The binder covers a patch of beta strands and neighbouring loops on deoxyuridine 5'-triphosphate nucleotidohydrolase from Halolamina, a surface where arginines lie among acidic and aromatic side chains. It is a 123-residue nanobody, numbered sequentially rather than by an antibody scheme. All structures and outcomes here are computed predictions, plausible but untested by experiment.

Target sequence: MFRSGAEVAAAVDGADDDVVQPNGVDLTLDAVFEQTSPGYVGRDGKSVGERSEIAPHGDDPPIYRLEPGDYVVRYGERLAVPEDSVGFVLPRSTLLRNTCSLDTAVWDAGYEGRGEGLLQVGRAIEIEQGARIGQFVLADAEHEGTYDGEYQGEN

Starting nanobody: QVQLVESGGGLAKPGGSLRLSCVATGTIFSDDIVGWYRQAPGKDRELVAEIFSLGRINYADSVKGRFTISRDDAKNAVYLQMSDLKSEDTAVYYCNIDVLEPDSDPGRYRTYWGQGTRVTVSS

Modelled complex:
Amino acid sequence: MFRSGAEVAAAVDGADDDVVQPNGVDLTLDAVFEQTSPGYVGRDGKSVGERSEIAPHGDDPPIYRLEPGDYVVRYGERLAVPEDSVGFVLPRSTLLRNTCSLDTAVWDAGYEGRGEGLLQVGRAIEIEQGARIGQFVLADAEHEGTYDGEYQGEN
Amino acid sequence: QVQLVESGGGLAKPGGSLRLSCVATGTIFSDDIVGWYRQAPGKDRELVAEIFSLGRINYADSVKGRFTISRDDAKNAVYLQMSDLKSEDTAVYYCNIDVLEPDSDPGRYRTYWGQGTRVTVSS
């Protein structure tokens, strides 16, 4: 069962009423990065490629002018996923209608902190820093004690 | 291992000034977000100021115009210059750093906190 927007807002540091949706909270664009070297995914090890932060244009407000391509984005909000929940970030429809997508991995129970997502830009777009780009949602989730011992993320 | 050490707290009178310092070890500032939070007795920890790798600064409304955050990446340090202190500024002040875990899944920042430095503003 997905949580109400009010419950999700309690998991988002400093959420204002205007970002609360019926079953989620809007997240904002804080930073944009592009990967500058290849990564590696192996059976026993992994590494993420090097990346470079893209500076926005201007300062009132700062605006990202993005050519088609794949970018890592940082959300502006700190999130605290409750122990009985899992989280997801889904794109706002405005991104989809402008041929962009926003992808995320599962946000595990107990996660605290800022996070990142994958922004894929199909056609050139301007996005203001601080613009709402995704919606954070929480679903009820059970997990076993073995999950606590076995699924811990990389520290 | 990332460690943060705050200093510069103490007793001040209303209208006075203090300068807090925080030195990090075990990391080098890069894409990190560095800041100051505070916690008054009986209250939740709240943001005071934060400064981003490209120089953007965010202040809590309650301290705008009175407090100035700065960072010195060569010294791995962040500072909070507090001026025009008020009794409501009394709190334990914590510096923090959000460090990107480069191999985490999803890409995740880990927050490290200092032990805190107490600021008391009283007449």
């Amino acid at each position: 069962m997905f949580r109400s927007g009010a419950e999700v807002a309690a998991a988002v540091d400093g959420a204002d009423d205007d970002v609360v949706q019926p079953n989620g909270v809007d997240l904002t664009l804080d930073a944009v990065f592009e990967q500058t070297s290849p990564g590696y995914v192996g059976r026993d090890g992994k590494s993420v490629g090097e990346r470079s932060e893209i500076a926005p244009h201007g300062d009132d407000p700062p605006i990202y002018r993005l050519e088609p391509g794949d970018y890592v984005v940082r959300y502006g909000e700190r999130l605290a996923v409750p122990e009985d929940s899992v989280g997801f970030v889904l794109p706002r429809s405005t991104l989809l209608r402008n041929t962009c997508s926003l992808d995320t991995a599962v946000w595990d129970a107990g996660y605290e902190g800022r996070g990142e997502g994958l922004l894929q830009v199909g056609r050139a777009i301007e996005i203001e820093q601080g613009a709402r780009i995704g919606q954070f949602v929480l679903a009820d989730a059970e997990h076993e004690g073995t999950y606590d011992g076995e699924y811990q993320g990389e520290n | 291992q990332v460690q943060l050490v705050e200093s510069g707290g103490g007793l001040a009178k209303p209208g006075g000034s203090l300068r807090l310092s925080c030195v990090a070890t075990g990391t080098i500032f890069s894409d990190d977000i560095v800041g100051w939070y505070r916690q008054a007795p009986g209250k939740d920890r709240e943001l005071v100021a934060e400064i981003f790798s490209l120089g953007r600064i965010n202040y809590a409304d309650s301290v705008k115009g009175r407090f100035t955050i700065s960072r010195d990446d060569a010294k791995n340090a962040v500072y909070l210059q507090m001026s025009d202190l008020k009794s409501e500024d009394t709190a334990v002040y914590y510096c923090n750093i959000d460090v990107l875990e480069p191999d985490s899944d999803p890409g995740r920042y880990r927050t490290y906190w200092g032990q805190g430095t107490r600021v008391t503003v009283s007449s």

Each candidate is made from, and compared with, the best design so far, called the template.

## Candidate 1

With I33->L and P106->F, predicted binding is weaker. In the template, I33 of CDR1 rests against target R74 and R114, and P106 of CDR3 against target A105. The candidate cannot be placed reliably, so its contacts are unknown. Leucine's different branching or the loss of proline's rigidity could be responsible.

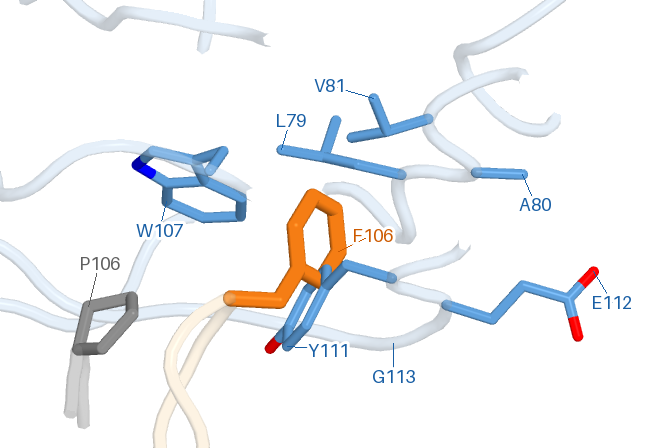
P106->F overlaid on the template's pose near target W107 and Y111, with the old side chain gray, the new one orange and target residues blue. Here and below, any dashes link polar atoms that lie close in one sampled model; some don't hold up in repeat predictions, and the text doesn't count them.

## Candidate 2

R56->D and D103->E are predicted to weaken binding. R56 in CDR2 normally forms a salt bridge with target D30 and a hydrogen bond with target Q129, while binder D103 hydrogen-bonds to target K46 and V48. No dependable pose emerges, but putting an acid opposite D30 seems more disruptive than lengthening an existing acid.

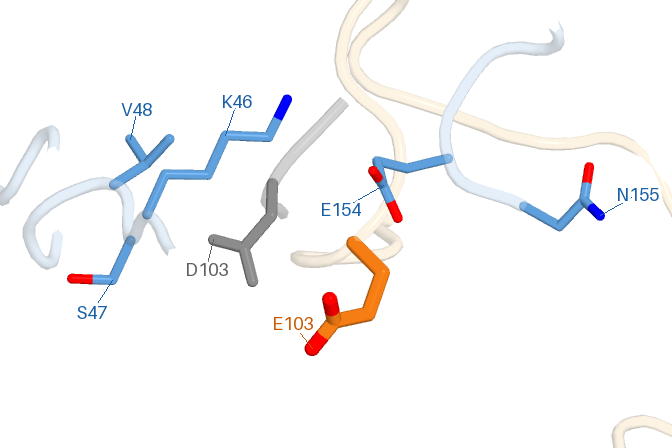
D103->E overlaid on the template's pose beside target K46, S47 and V48.

## Candidate 3

The modelled interface deteriorates sharply with G107->D and Y109->A. The template's Y109 hydrogen-bonds to target R51, R74 and E116, lies against R74, R114 and E116, and pairs its backbone with that of R114. Binder G107 makes a backbone hydrogen bond to target E116. The new arrangement is uncertain, but alanine can replace neither tyrosine's ring nor its hydroxyl, and the aspartate may repel E116.

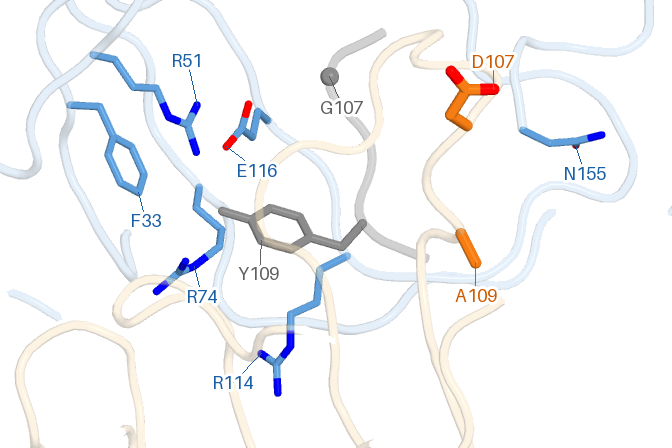
Y109->A and G107->D on the template's pose, among target R51, R74, R114 and E116.

## Candidate 4

E50->D with Y109->N makes predicted binding much weaker. The model finds no convincing placement, so only the old contacts offer clues. Shortening binder E50 may strain its salt bridge with target R114. Asparagine at binder position 109 can still hydrogen-bond, but lacks the reach and the broad face that tyrosine offers the target's arginines.

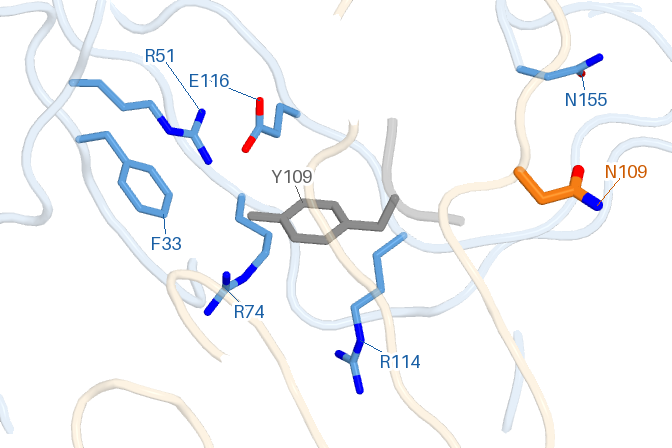
Y109->N on the template's pose, with target R51, R74, R114 and E116.

## Candidate 5

I33->D and G107->R are predicted to weaken binding greatly. The first removes a hydrophobic contact with target R74 and R114; the second adds a long side chain where the binder's backbone meets target E116. An acid near two arginines might look attractive, but their hydrocarbon stems also make a good packing surface. Without a trustworthy pose, the cause stays open.

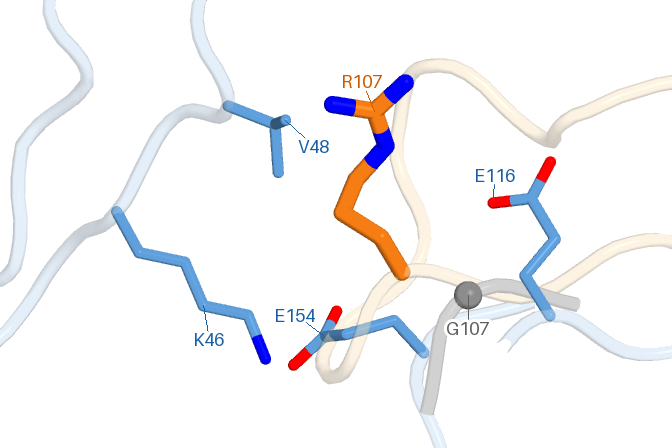
G107->R superimposed on the template's pose near target K46, V48 and E116.

## Candidate 6

With D31->E and R108->G, predicted binding is stronger, and both substitutions enter the template. Binder E31 keeps the salt bridge to target R51, though it gives up contacts with target F33 and R74. Binder R108 leaned on target Y111, whereas glycine only grazes target R114 and E116.

Elsewhere, binder Y37, D98 and L100 gain packing against target R78, R114 and R51, respectively, while a few contacts go, including the hydrogen bond from binder Y109 to target E116. Removing the bulky arginine may let CDR3 settle better, although E31 could contribute too.

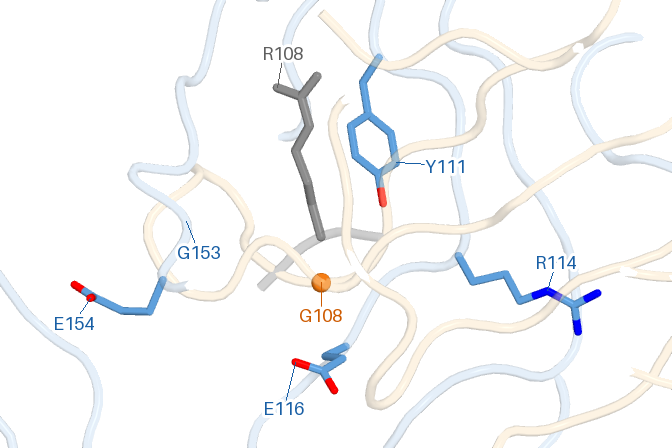
R108->G beside target Y111, R114 and E116.

## Candidate 7

The modelled interface improves with P102->T and G107->P, and both are carried forward. In the template, G107 has only marginal contact with target E116. Proline restores the backbone hydrogen bond there and adds packing, plausibly while stiffening the loop. Binder T102 loses most of the old contact with target V48. Nearby, binder D103 gains a salt bridge to target K46, and binder D105 approaches the like-charged target D108.

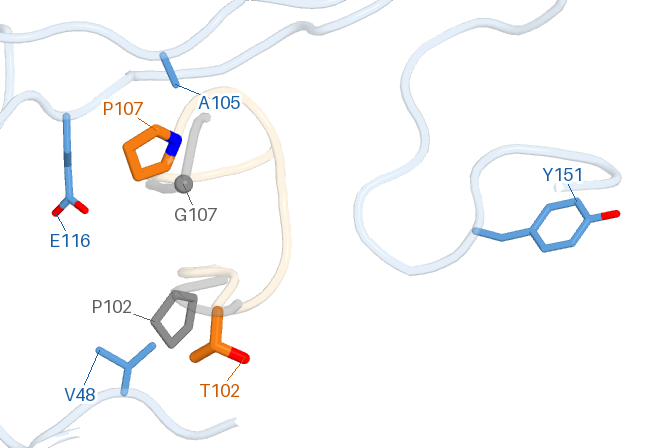
G107->P and P102->T with target V48, A105 and E116.

## Candidate 8

D98->V and R110->G leave predicted binding far weaker. The template's D98 bridges target R78 and R114, while its R110 pairs with target D148 and rests on target Y147. Neither replacement can form a salt bridge, and the candidate has no reliable pose. Losing the acid between two arginines is probably costly, but its share cannot be separated.

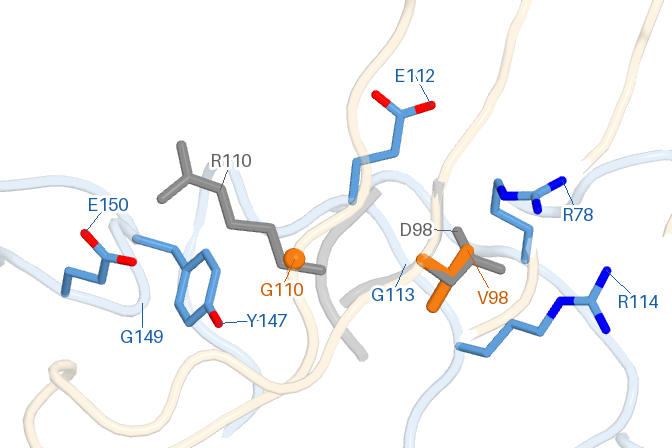
D98->V and R110->G on the template's pose, near target R78, R114 and Y147.

## Candidate 9

T102->V together with G108->R is predicted to weaken binding substantially. Valine, like threonine, hardly reaches target V48. The restored arginine again lies against target Y111, while binder F52 loses its packing on target R74 and binder D103 its salt bridge to target K46. Other contacts appear in CDR1 and CDR2, suggesting that the arginine shifts how the whole binder sits.

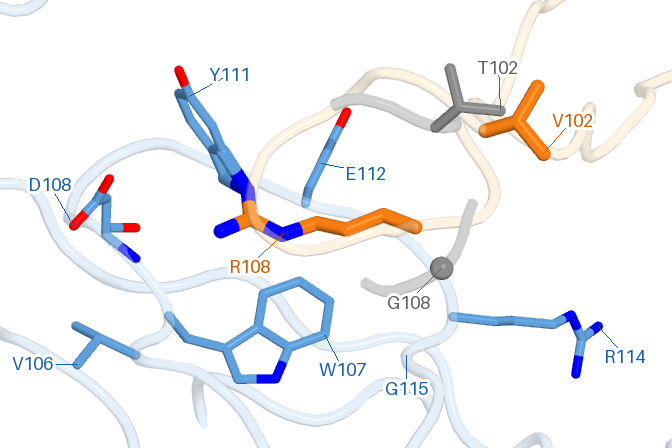
G108->R and T102->V, shown with target W107, D108, Y111 and R114.

## Candidate 10

Predicted binding is weaker with F52->Y and T111->D. The template's T111 hydrogen-bonds to target R78, packs against R78 and E112, and pairs with the backbone of target E112. Aspartate trades all this for a salbridge to R78. Meanwhile, tyrosine largely loses the packing of binder F52 on target R74, and binder W113 loses its hydrogen bond to target E112. The new charge pair apparently does not repay the lost fit.

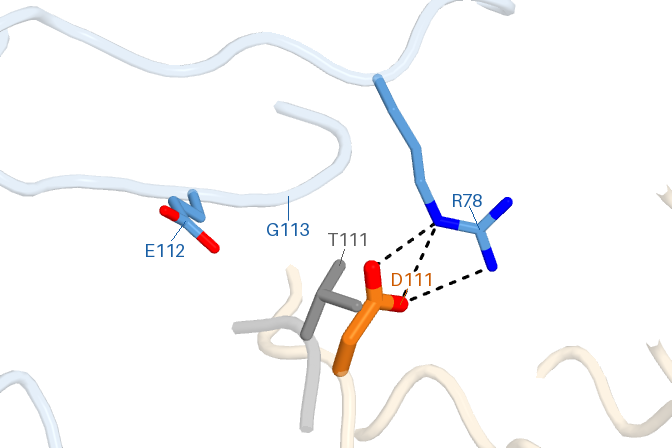
T111->D next to target R78, E112 and G113.

## Candidate 11

L54->N and E101->S are predicted to strengthen binding, and this becomes the template. In CDR2, leucine's packing against target E53 gives way to a hydrogen bond from asparagine, a more natural partner for a carboxylate. Binder E101 only brushed target Y147, and serine makes no lasting contact. Binder D105 also gains a backbone hydrogen bond with target D108, so an indirect effect on CDR3 is possible.

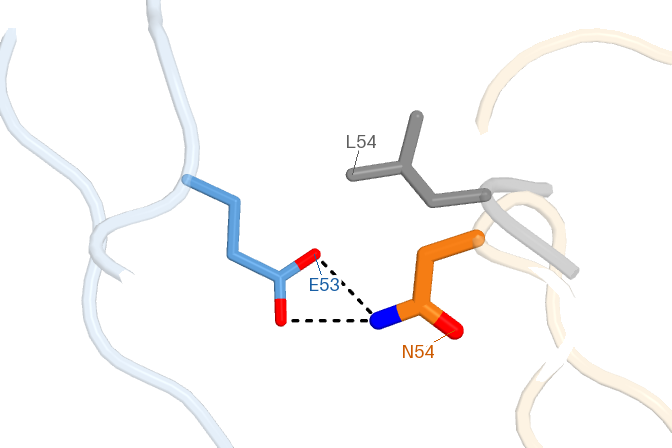
L54->N opposite target E53.

## Candidate 12

With D103->W and P106->M, the modelled interface deteriorates. Binder P106 now sits against both target W107 and Y111, whereas methionine keeps only Y111. Tryptophan engages target K46 no more than aspartate did. Despite some new loop contacts, binder D105 loses its backbone bond to target D108 and binder P107 its packing on target E116, which suggests a less suitable loop shape.

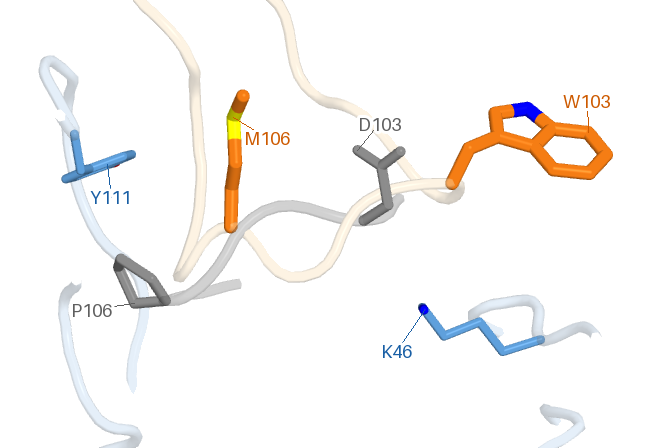
P106->M and D103->W near target K46 and Y111, with the template laid onto the candidate's pose.

## Candidate 13

V34->M and D103->T leave predicted binding essentially unchanged, and the template is retained. Binder position 34 has no persistent target contact with either side chain, and threonine gives up only a faint contact with target K46. Binder R56 gains a hydrogen bond to the backbone of target D30, without evident benefit.

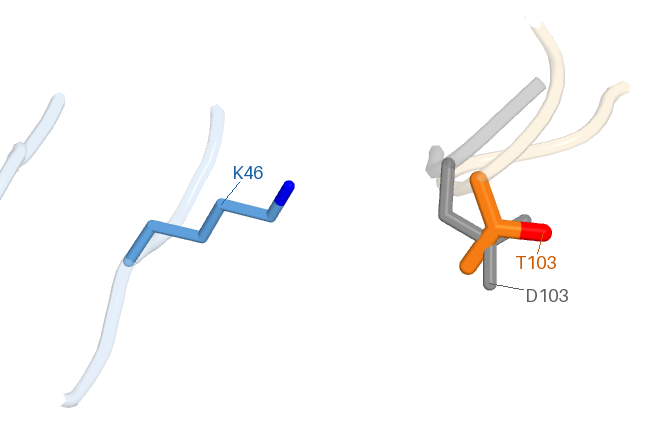
D103->T beside target K46.

## Candidate 14

P106->W and P107->G are predicted to weaken binding. Tryptophan contacts target Y111 and Y147 in place of W107 and Y111. Glycine keeps the backbone hydrogen bond to target E116, so that bond does not require proline, but the packing there disappears. The bond between binder D105 and target D108 goes too. Removing both prolines probably makes the loop harder to hold in its bound shape.

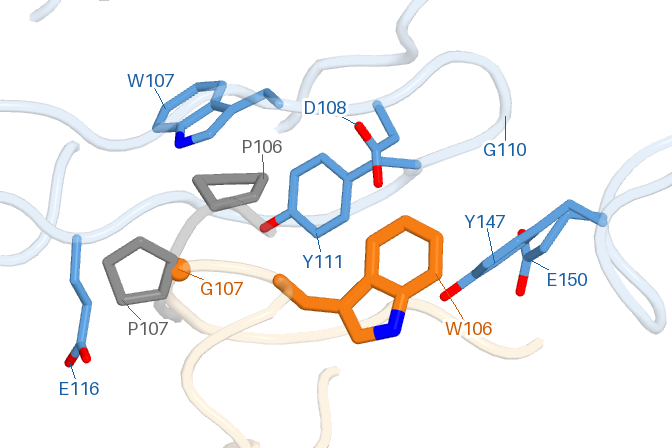
P106->W and P107->G among target W107, Y111, E116 and Y147.

## Candidate 15

F52->Y and R110->Y give weaker predicted binding. Locally both look useful: binder Y52 keeps its packing on target R74 and adds a hydrogen bond to target R114, and binder Y110 settles against target Y111, which arginine only skimmed. These contacts do not explain the result. The cost may lie elsewhere, as binder D105 again loses its bond to target D108 and binder P107 its packing on target E116.

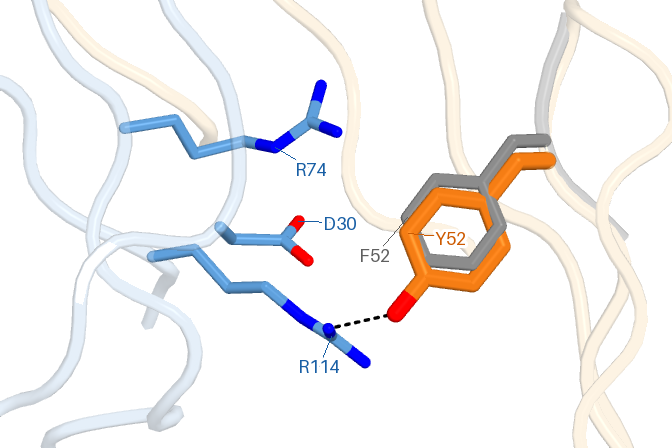
F52->Y with target D30, R74 and R114.

## Candidate 16

The modelled interface deteriorates markedly with G108->R and R110->K. The new arginine forms a salt bridge with target D108 and lies against target Y111, while the lysine, like its predecessor, stays peripheral. However, binder D105 loses its backbone bond to target D108, and binder P106 no longer rests on target W107. As in candidate 9, accommodating arginine seems to cost more than its contacts return.

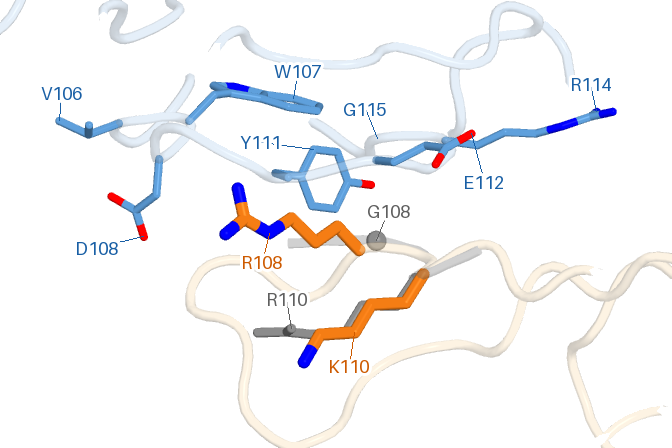
G108->R and R110->K near target W107, D108, Y111 and E112.

## Candidate 17

With N54->S and G108->V, predicted binding is much weaker. No credible pose is found. Serine may be too short to keep the hydrogen bond to target E53. Valine puts a branched side chain where glycine skims target Y111 and R114 to E116, and together with the arginine results this suggests a need for glycine's small size or backbone freedom.

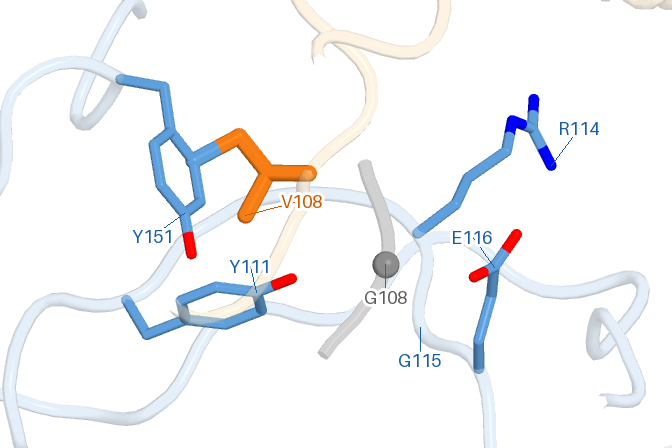
G108->V on the template's pose, beside target Y111, R114, G115 and E116.

## What the target wants

The best design is candidate 11, whose predicted binding is far stronger than the starting nanobody's and whose interface is modelled with confidence. It carries D31->E, L54->N, E101->S, P102->T, G107->P and R108->G.

Final sequence: QVQLVESGGGLAKPGGSLRLSCVATGTIFSEDIVGWYRQAPGKDRELVAEIFSNGRINYADSVKGRFTISRDDAKNAVYLQMSDLKSEDTAVYYCNIDVLSTDSDPPGYRTYWGQGTRVTVSS

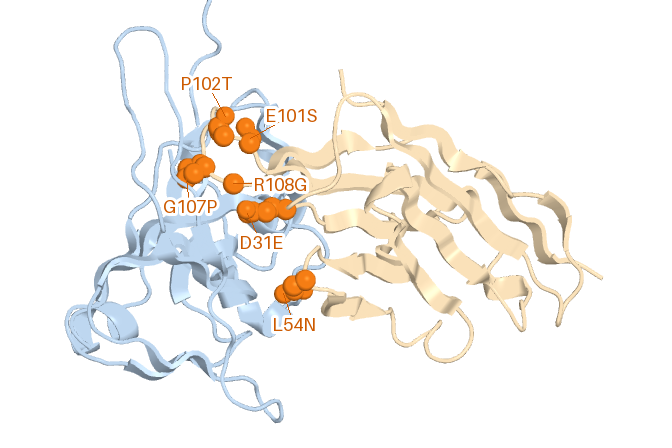
The final complex, with the target pale blue, the binder pale orange and side chains that differ from the start as orange spheres.

Because substitutions come in pairs, preferences at single positions are inferences. The predictions favor a binder that meets the target's arginines with both charge and packing. Binder E31 pairs with target R51, binder E50 with target R114, and binder D98 with target R78 and R114. The binder's I33, F52, L100 and especially Y109 supply hydrophobic or aromatic surfaces against the same cluster. Around it, the models favor polar partners: binder R56 for target D30, binder N54 for target E53, and binder T111 between target R78 and E112, with framework R45 and W113 also holding E112.

In CDR3, the predictions favor prolines at 106 and 107 followed by glycine at 108, laying the loop along target W107, Y111 and E116. Binder positions 34 and 103 appear more tolerant. The results argue against bulk at binder position 108, replacing the Y109 ring, and removing or reversing the charges of binder D98 and R56. They also disfavor gaining a local contact at the expense of the loop's backbone hydrogen bonds and packing.